# Editing a minibinder against a clostridial ribonuclease P protein

The starting design is a 63-residue minibinder that lays two helices against its target, the ribonuclease P protein component from Clostridia.

Target sequence: MNKTVTLKENRQFKKIYSHGTSFVNNLLVLYIQPNNLSINRLGITVNKKIGKAVVRNRVRRLIRESYRLKEMYIDVGYDIIFVSRMRAKDANYHDISSAMHQLLKKAGLIKL

Starting binder: MKKKELLDEAYKIMSKFLKKFFRELEKAAKELGLDDEEDDEEFFEIYLDIREKPYTKIEKLLQ

The predicted pose of the binder on its target:
Amino acid sequence: MNKTVTLKENRQFKKIYSHGTSFVNNLLVLYIQPNNLSINRLGITVNKKIGKAVVRNRVRRLIRESYRLKEMYIDVGYDIIFVSRMRAKDANYHDISSAMHQLLKKAGLIKL
Amino acid sequence: MKKKELLDEAYKIMSKFLKKFFRELEKAAKELGLDDEEDDEEFFEIYLDIREKPYTKIEKLLQ
Repeated sequence: MNKTVTLKENRQFKKIYSHGTSFVNNLLVLYIQPNNLSINRLGITVNKKIGKAVVRNRVRRLIRESYRLKEMYIDVGYDIIFVSRMRAKDANYHDISSAMHQLLKKAGLIKL
Repeated sequence: MKKKELLDEAYKIMSKFLKKFFRELEKAAKELGLDDEEDDEEFFEIYLDIREKPYTKIEKLLQ
């Protein structure tokens, strides 16, 4: 990812959850907040209840890979969090990619 | 079709409600001294759980 860095600190996530705008579908929740930077910052949260580490890591990977392939079409200057919903445990790559696109479009962040 | 539009509206309404709920709960946690890193993780897990169940029930009703 060339225009995006990873959110690492819990306090960054907390601020975005409290002050950001959210969009929801059956697989994902998207939170966004302007950051006044020349880059995006991406966070991925997978609920521990979705499954064991193998399942959570798979879902996290699908979300990260979906974002990476869309990054060139996404507006810059946002803090962005994707949160997996419970149904994401059974989703394949195309399901996650489609759900992510839908949310980014609802948020006005993608030009496709 | 009409059910899908209602579901989208319900998502919007619930998202606004959860945002306010989360902010108020965070304030209350701070006032009680429950704002370290471990407490923040538990607080977020509660938020995720609260969000999931209402959405799931609404989705079942509107299928």

On helix 1, binder Y11 rests against target V24 and N25. On helix 2, binder F44 meets target Y17, and binder Y55 meets target V24. Acidic binder residues form salt bridges with target K14, K48, K49, R85 and K106.

All structures and binding effects described here are computed, not measured. Each mutant makes one or more edits to the binder and is compared with the template, the best design so far.

## D8Q+S15F+K19T+R23T

Binder D8 pairs with target K106, and S15 hydrogen-bonds to target S22. Binder K19 contacts target S18, H19 and G20, while R23 grazes target S18. Editing all four reduces predicted binding, and the template stays. The mutant cannot be placed reliably, so the cause remains open.

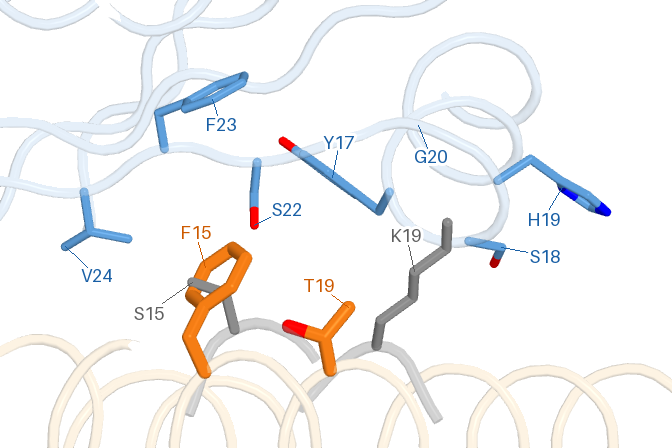
K19T and S15F, overlaid on the template's pose near target H19, G20 and S22, with old side chains gray, new ones orange and target residues blue. Dashes in these pictures mark polar contacts in a single prediction; the discussion ignores those that don't recur across predictions.

## E41V

Valine replaces binder E41, which forms a salt bridge with target K48. Predicted binding is essentially unchanged, and the edit is not kept. The valine only brushes target N10, suggesting that this bridge is dispensable.

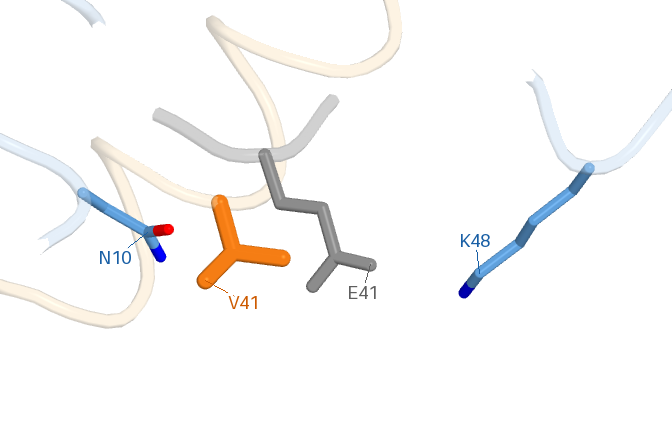
E41V with target N10 and K48.

## Y55L

Binder Y55, whose ring lies against target V24, becomes leucine. This is expected to hurt binding, so tyrosine stays. No dependable pose emerges, but a smaller aliphatic side chain may cover this surface less well than a ring.

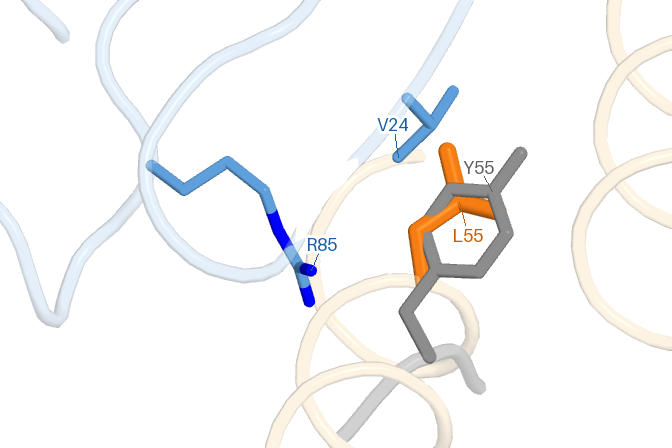
Y55L, overlaid on the template's pose beside target V24 and R85.

## E59D

This edit shortens binder E59, a salt-bridge partner of target R85, by one methylene. Predicted binding is improved, and the mutant becomes the template.

Aspartate keeps the bridge. Binder Y11 gains a hydrogen bond to target R85, and binder Y47 engages target Y17 and S18, although some other contacts lapse. The less flexible acid may hold the arginine where neighbouring groups can also reach it.

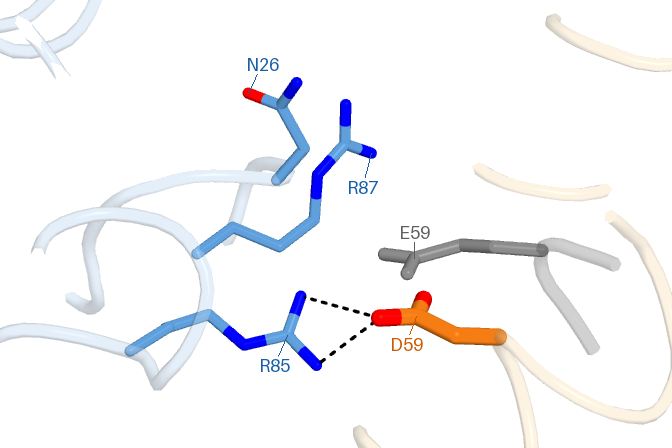
E59D with target N26, R85 and R87.

## S15N+D49S

In the template, S15 hydrogen-bonds to target S22 and D49 pairs with target K49. The double edit is predicted to diminish binding and is dropped. Binder N15 engages target S22 more fully, but S49 has no lasting partner. The lost salt bridge may outweigh the gain, though neither edit is tested alone.

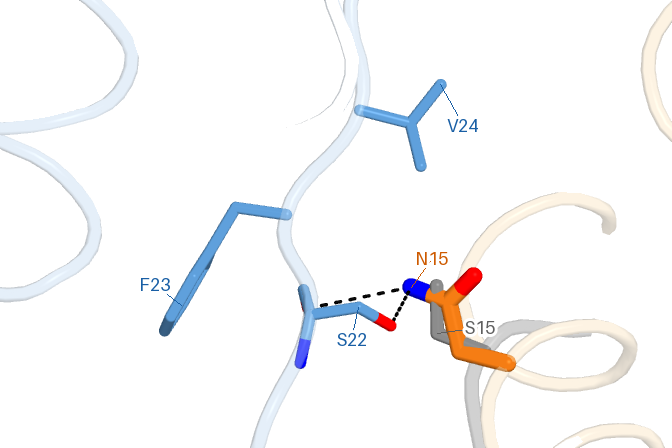
S15N with target S22, F23 and V24.

## Y11Q+K19A+Y55H+D59N

Binder Y11, Y55 and D59 all contact target R85, and both tyrosines cover target V24. Binder K19 lies along target H19 and G20. With all four replaced, predicted binding is sharply reduced, and the template stands. The pose is uncertain; shrinking two rings while neutralizing the acid plausibly dismantles the cluster around target R85.

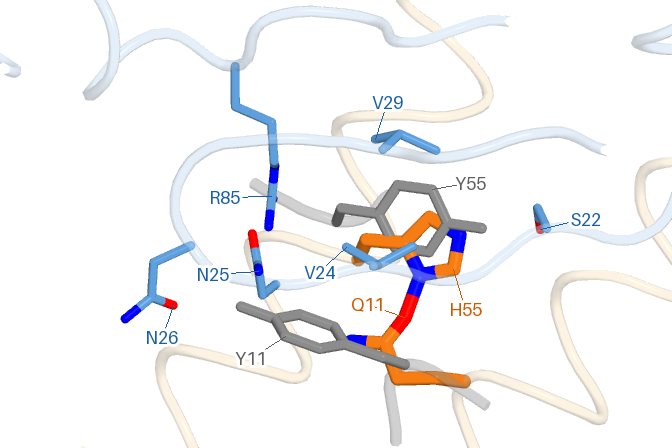
Y55H and Y11Q with target V24, N25, V29 and R85.

## F44I+R51Q

Binder F44 sits among target N10, F13, K14 and Y17, while R51 contacts target Y17 and Y31. The pair of edits is predicted to boost binding, and both carry forward.

Isoleucine keeps the ring's contacts except target F13. Glutamine retains a hydrogen bond to target Y31 and reaches target V29. Binder D40 and E45 gain salt bridges to target K14 and K48, respectively. Removing a positive charge may suit this basic surface, but the two effects cannot be separated.

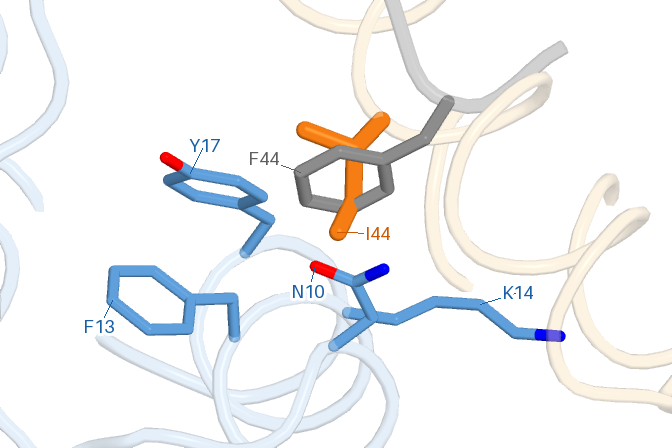
F44I with target N10, F13, K14 and Y17.

## R23N+E41K

Binder R23 skims target S18 and H19, and E41 now just grazes target N10. Together the edits are expected to help binding, giving a new template. Binder N23 hydrogen-bonds to target H19, while K41 remains peripheral. That bond and a new one from binder E37 to target N10 may contribute, although other contacts disappear.

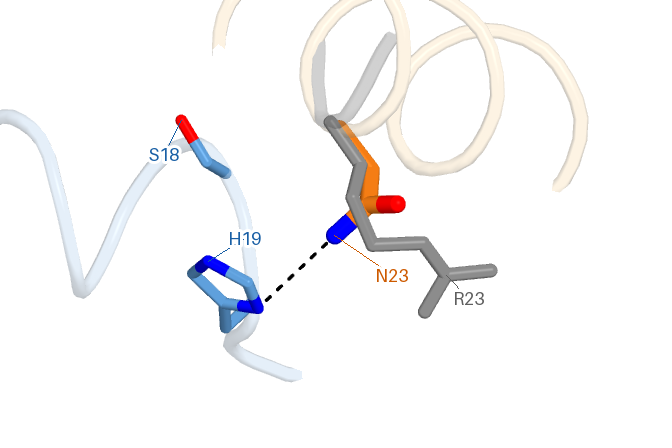
R23N with target S18 and H19.

## L7K+E37D+E42A+Y47F

Binder L7 and E42 have no regular target partners. Binder E37 hydrogen-bonds to target N10 but lies near the like charge of target E9. Binder Y47 rests on target Y17 and Y31, hydrogen-bonding to the latter. Predicted binding is improved, and all four edits join the template.

Binder K7 and Y11 now hydrogen-bond to target N26. Binder D37 keeps its bond without the close approach to target E9, F47 keeps both aromatic neighbours, and A42 stays off the interface. Added hydrogen bonds and eased repulsion are both plausible reasons.

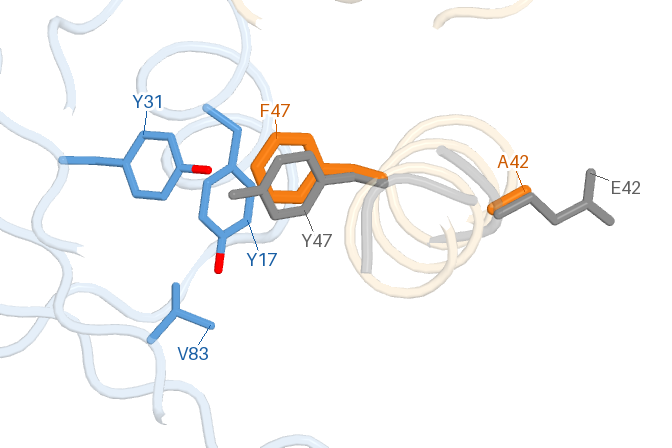
Y47F and E42A, with target Y17, Y31 and V83.

## Y11S+F22Y+F47D+E52R

Binder Y11 contacts target V24, N25, N26 and R85, and F22 brushes target S18. Binder F47 meets target Y17 and Y31, while E52 contacts target R85 and M86. This mutant is predicted to diminish binding greatly and is discarded. It has no reliable pose, but losing two rings and reversing a charge beside target R85 are likely liabilities.

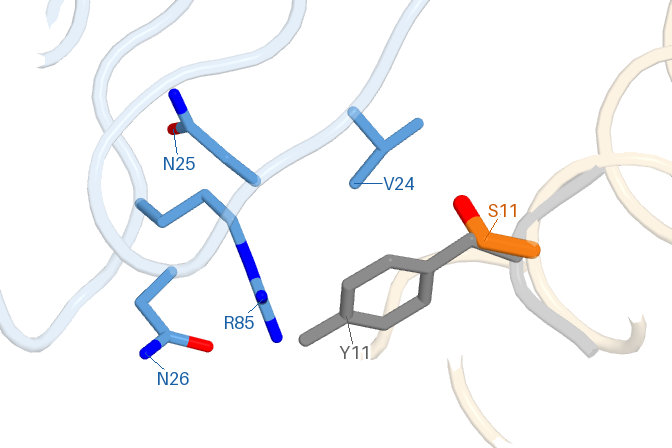
Y11S, overlaid on the template's pose beside target V24, N25, N26 and R85.

## K41H+F47P

Histidine replaces binder K41, at the fringe of target N10, and proline replaces F47, against target Y17 and Y31. Predicted binding is strongly reduced, so neither is kept. Proline touches target Y17 but not Y31. Lacking a backbone NH, it may also disturb helix 2, though its effect is not isolated.

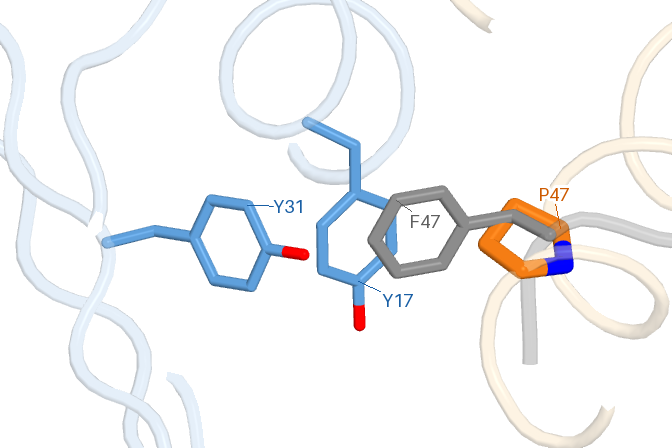
F47P with target Y17 and Y31.

## D36G

Binder D36, a loop residue with no persistent target contact, becomes glycine. Predicted binding stays about level, and the template is retained. Glycine finds no partner either, consistent with a position outside the interface.

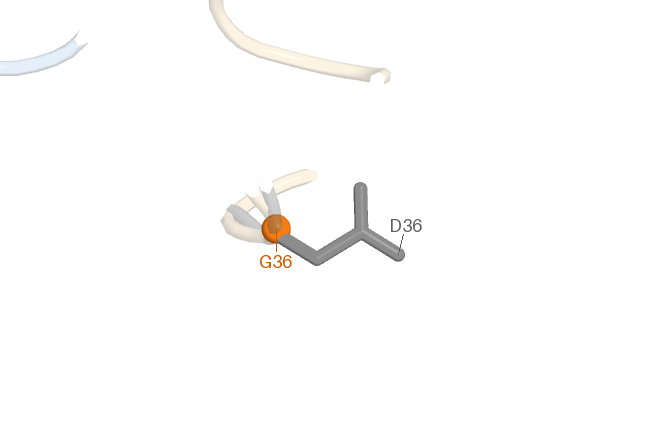
D36G, with no target residue close enough to draw.

## F43N+I44M

Binder F43 leans on target K14, and I44 fits against target N10, F13, K14 and Y17. The edits leave predicted binding roughly unchanged and are not adopted. Methionine keeps all four neighbours, while asparagine loses touch with the target. Gains and losses along helix 1 may offset each other.

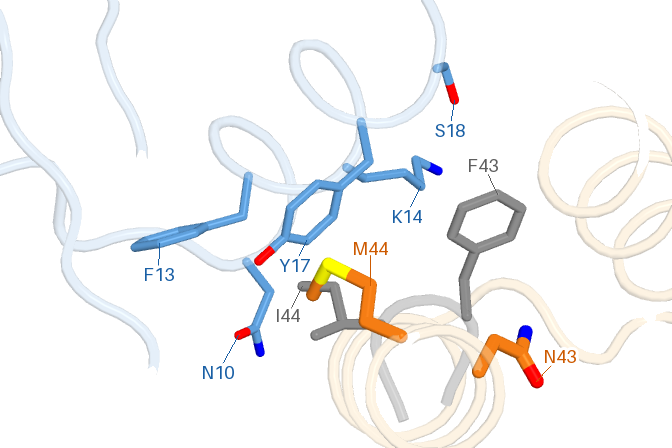
I44M and F43N with target N10, F13, K14 and Y17.

## F47Y+L48I+D49A+T56D

Binder F47 contacts target Y17 and Y31, and L48 touches target T45. Binder D49 pairs with target K49, while T56 grazes target R85. The combination is expected to hurt binding and is set aside.

Tyrosine adds a hydrogen bond to target Y31, isoleucine touches more of the target, and binder D56 bridges to target R85. However, binder positions 49 and 52 lose their salt bridges, which may cost more than the additions supply.

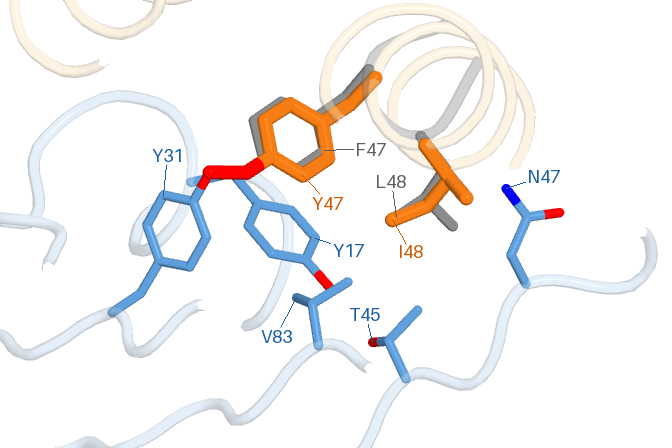
L48I and F47Y with target Y17, Y31, T45, N47 and V83.

## I44M

Here the only edit is at binder I44, nestled against target N10, F13, K14 and Y17. Predicted binding is reduced, and isoleucine stays. Methionine loses the contact with target N10. Its greater flexibility may carry a cost, although the neutral result alongside F43N suggests that context matters.

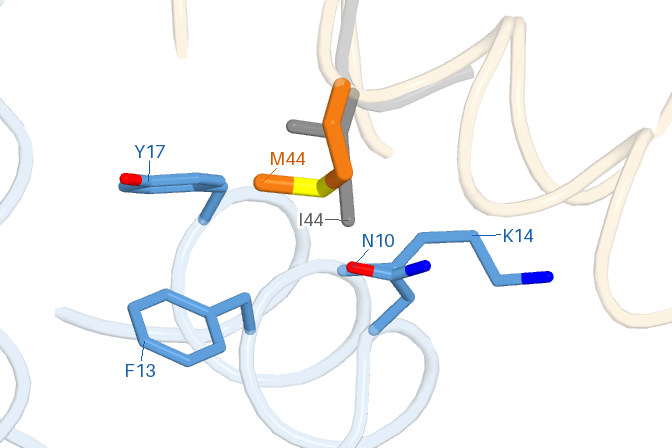
I44M with target N10, F13, K14 and Y17.

## L48A+D59E

This mutant trims binder L48, which touches target T45, and lengthens D59, which pairs with target R85. It is predicted to diminish binding, leaving the template in place.

Alanine gives up the packing, though its backbone hydrogen-bonds to target N47. Glutamate keeps the bridge, but binder Y11 loses its bond to target R85. That mirrors the earlier E59D result, although either edit could contribute.

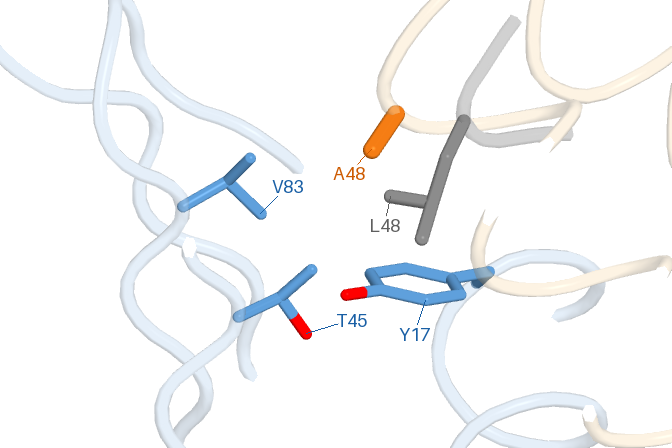
L48A with target Y17, T45 and V83.

## F17K

Lysine replaces binder F17, which makes no sustained contact with the target. Predicted binding is little changed, and the edit is left out. The lysine also stays clear of the target, which probably explains the tolerance.

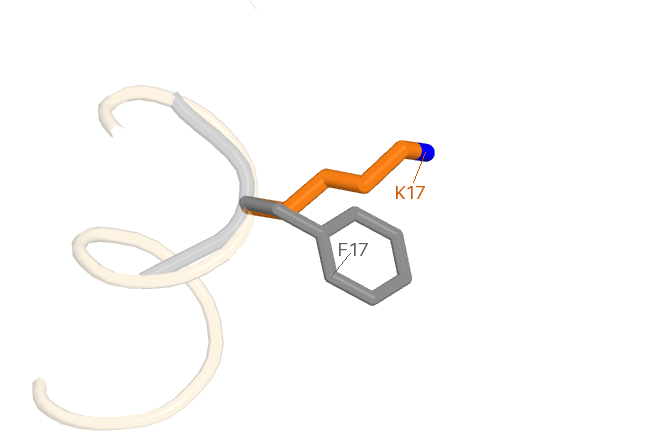
F17K, with no target residue near enough to show.

## Y11I+F47M

Binder Y11 covers target V24 and N25 and hydrogen-bonds to target N26 and R85. Binder F47 spans target Y17 and Y31. Replacing both is expected to hurt binding severely, so the rings stay. Isoleucine retains only target V24, and methionine only target Y17. Hydrophobicity alone seems unable to replace the rings' reach and the tyrosine's hydrogen bonds.

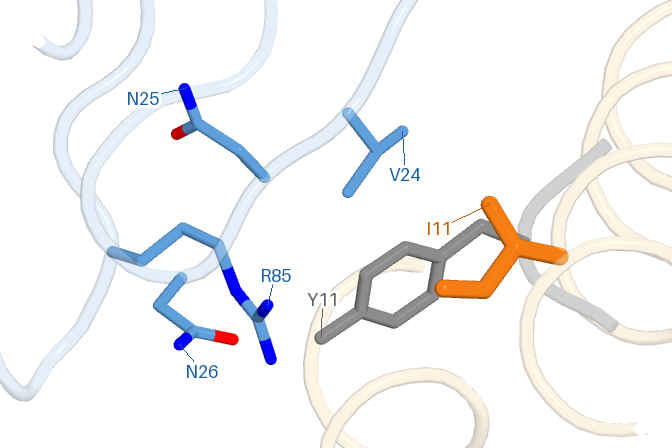
Y11I with target V24, N25, N26 and R85.

## K20I+N23R+D40S+I44M

Binder K20 lacks a stable target partner, and N23 hydrogen-bonds to target H19. Binder D40 bridges to target K14 and touches target N10 and R11, while I44 fills the adjoining patch. Predicted binding is reduced, and the mutant is dropped.

Arginine touches target H19 without the hydrogen bond, and serine trades the salt bridge for a hydrogen bond. Binder I20 remains off the interface, and M44 keeps the same neighbours. Weaker polar contacts may add to the penalty seen with I44M alone.

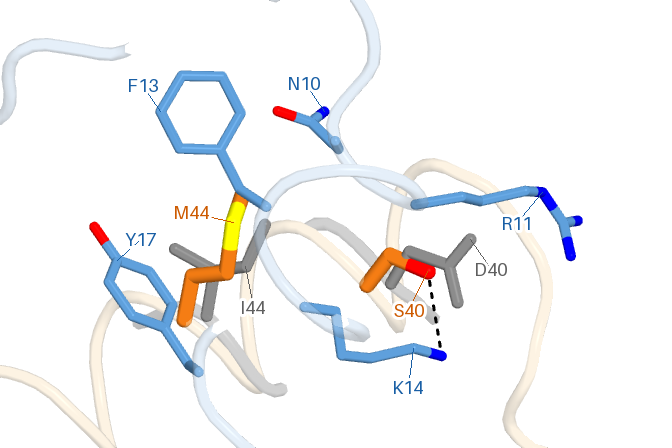
I44M and D40S with target N10, R11, F13, K14 and Y17.

## The resulting design and what the target favors

The best design carries L7K+R23N+E37D+E41K+E42A+F44I+Y47F+R51Q+E59D. Its predicted binding is greatly improved over the start, and its interface is modelled with confidence.

Final binder: MKKKELKDEAYKIMSKFLKKFFNELEKAAKELGLDDDEDDKAFIEIFLDIQEKPYTKIDKLLQ

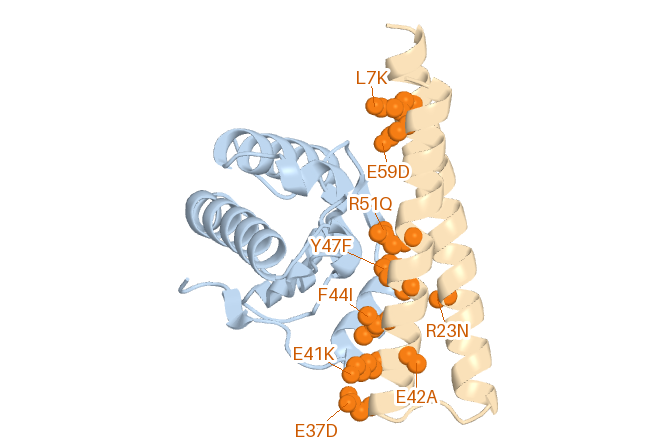
The whole final complex, with the target pale blue, the binder pale orange and side chains that differ from the start as orange spheres.

The predictions favor two packing patches. In one, binder Y11 and Y55 cover target V24 and contact target R85. In the other, binder I44 and F47 share target Y17, with F47 extending to target Y31. Single edits support tyrosine over leucine at binder position 55 and isoleucine over methionine at 44. The case for rings at 11 and 47 rests on combined edits.

Around these patches, the predictions favor acids facing the target's basic residues: binder D40 at target K14, D49 at target K49, and E52 and D59 at target R85. Length matters at binder position 59, where aspartate is preferred to glutamate. Binder K7, N23, D37 and Q51 supply hydrogen bonds to target N26, H19, N10 and Y31, respectively, though none is tested alone.

Binder positions 17, 36 and 41 appear tolerant. The predictions argue against combinations that strip the interface of its rings, put proline within helix 2, or remove or reverse the acids facing target K49 and R85.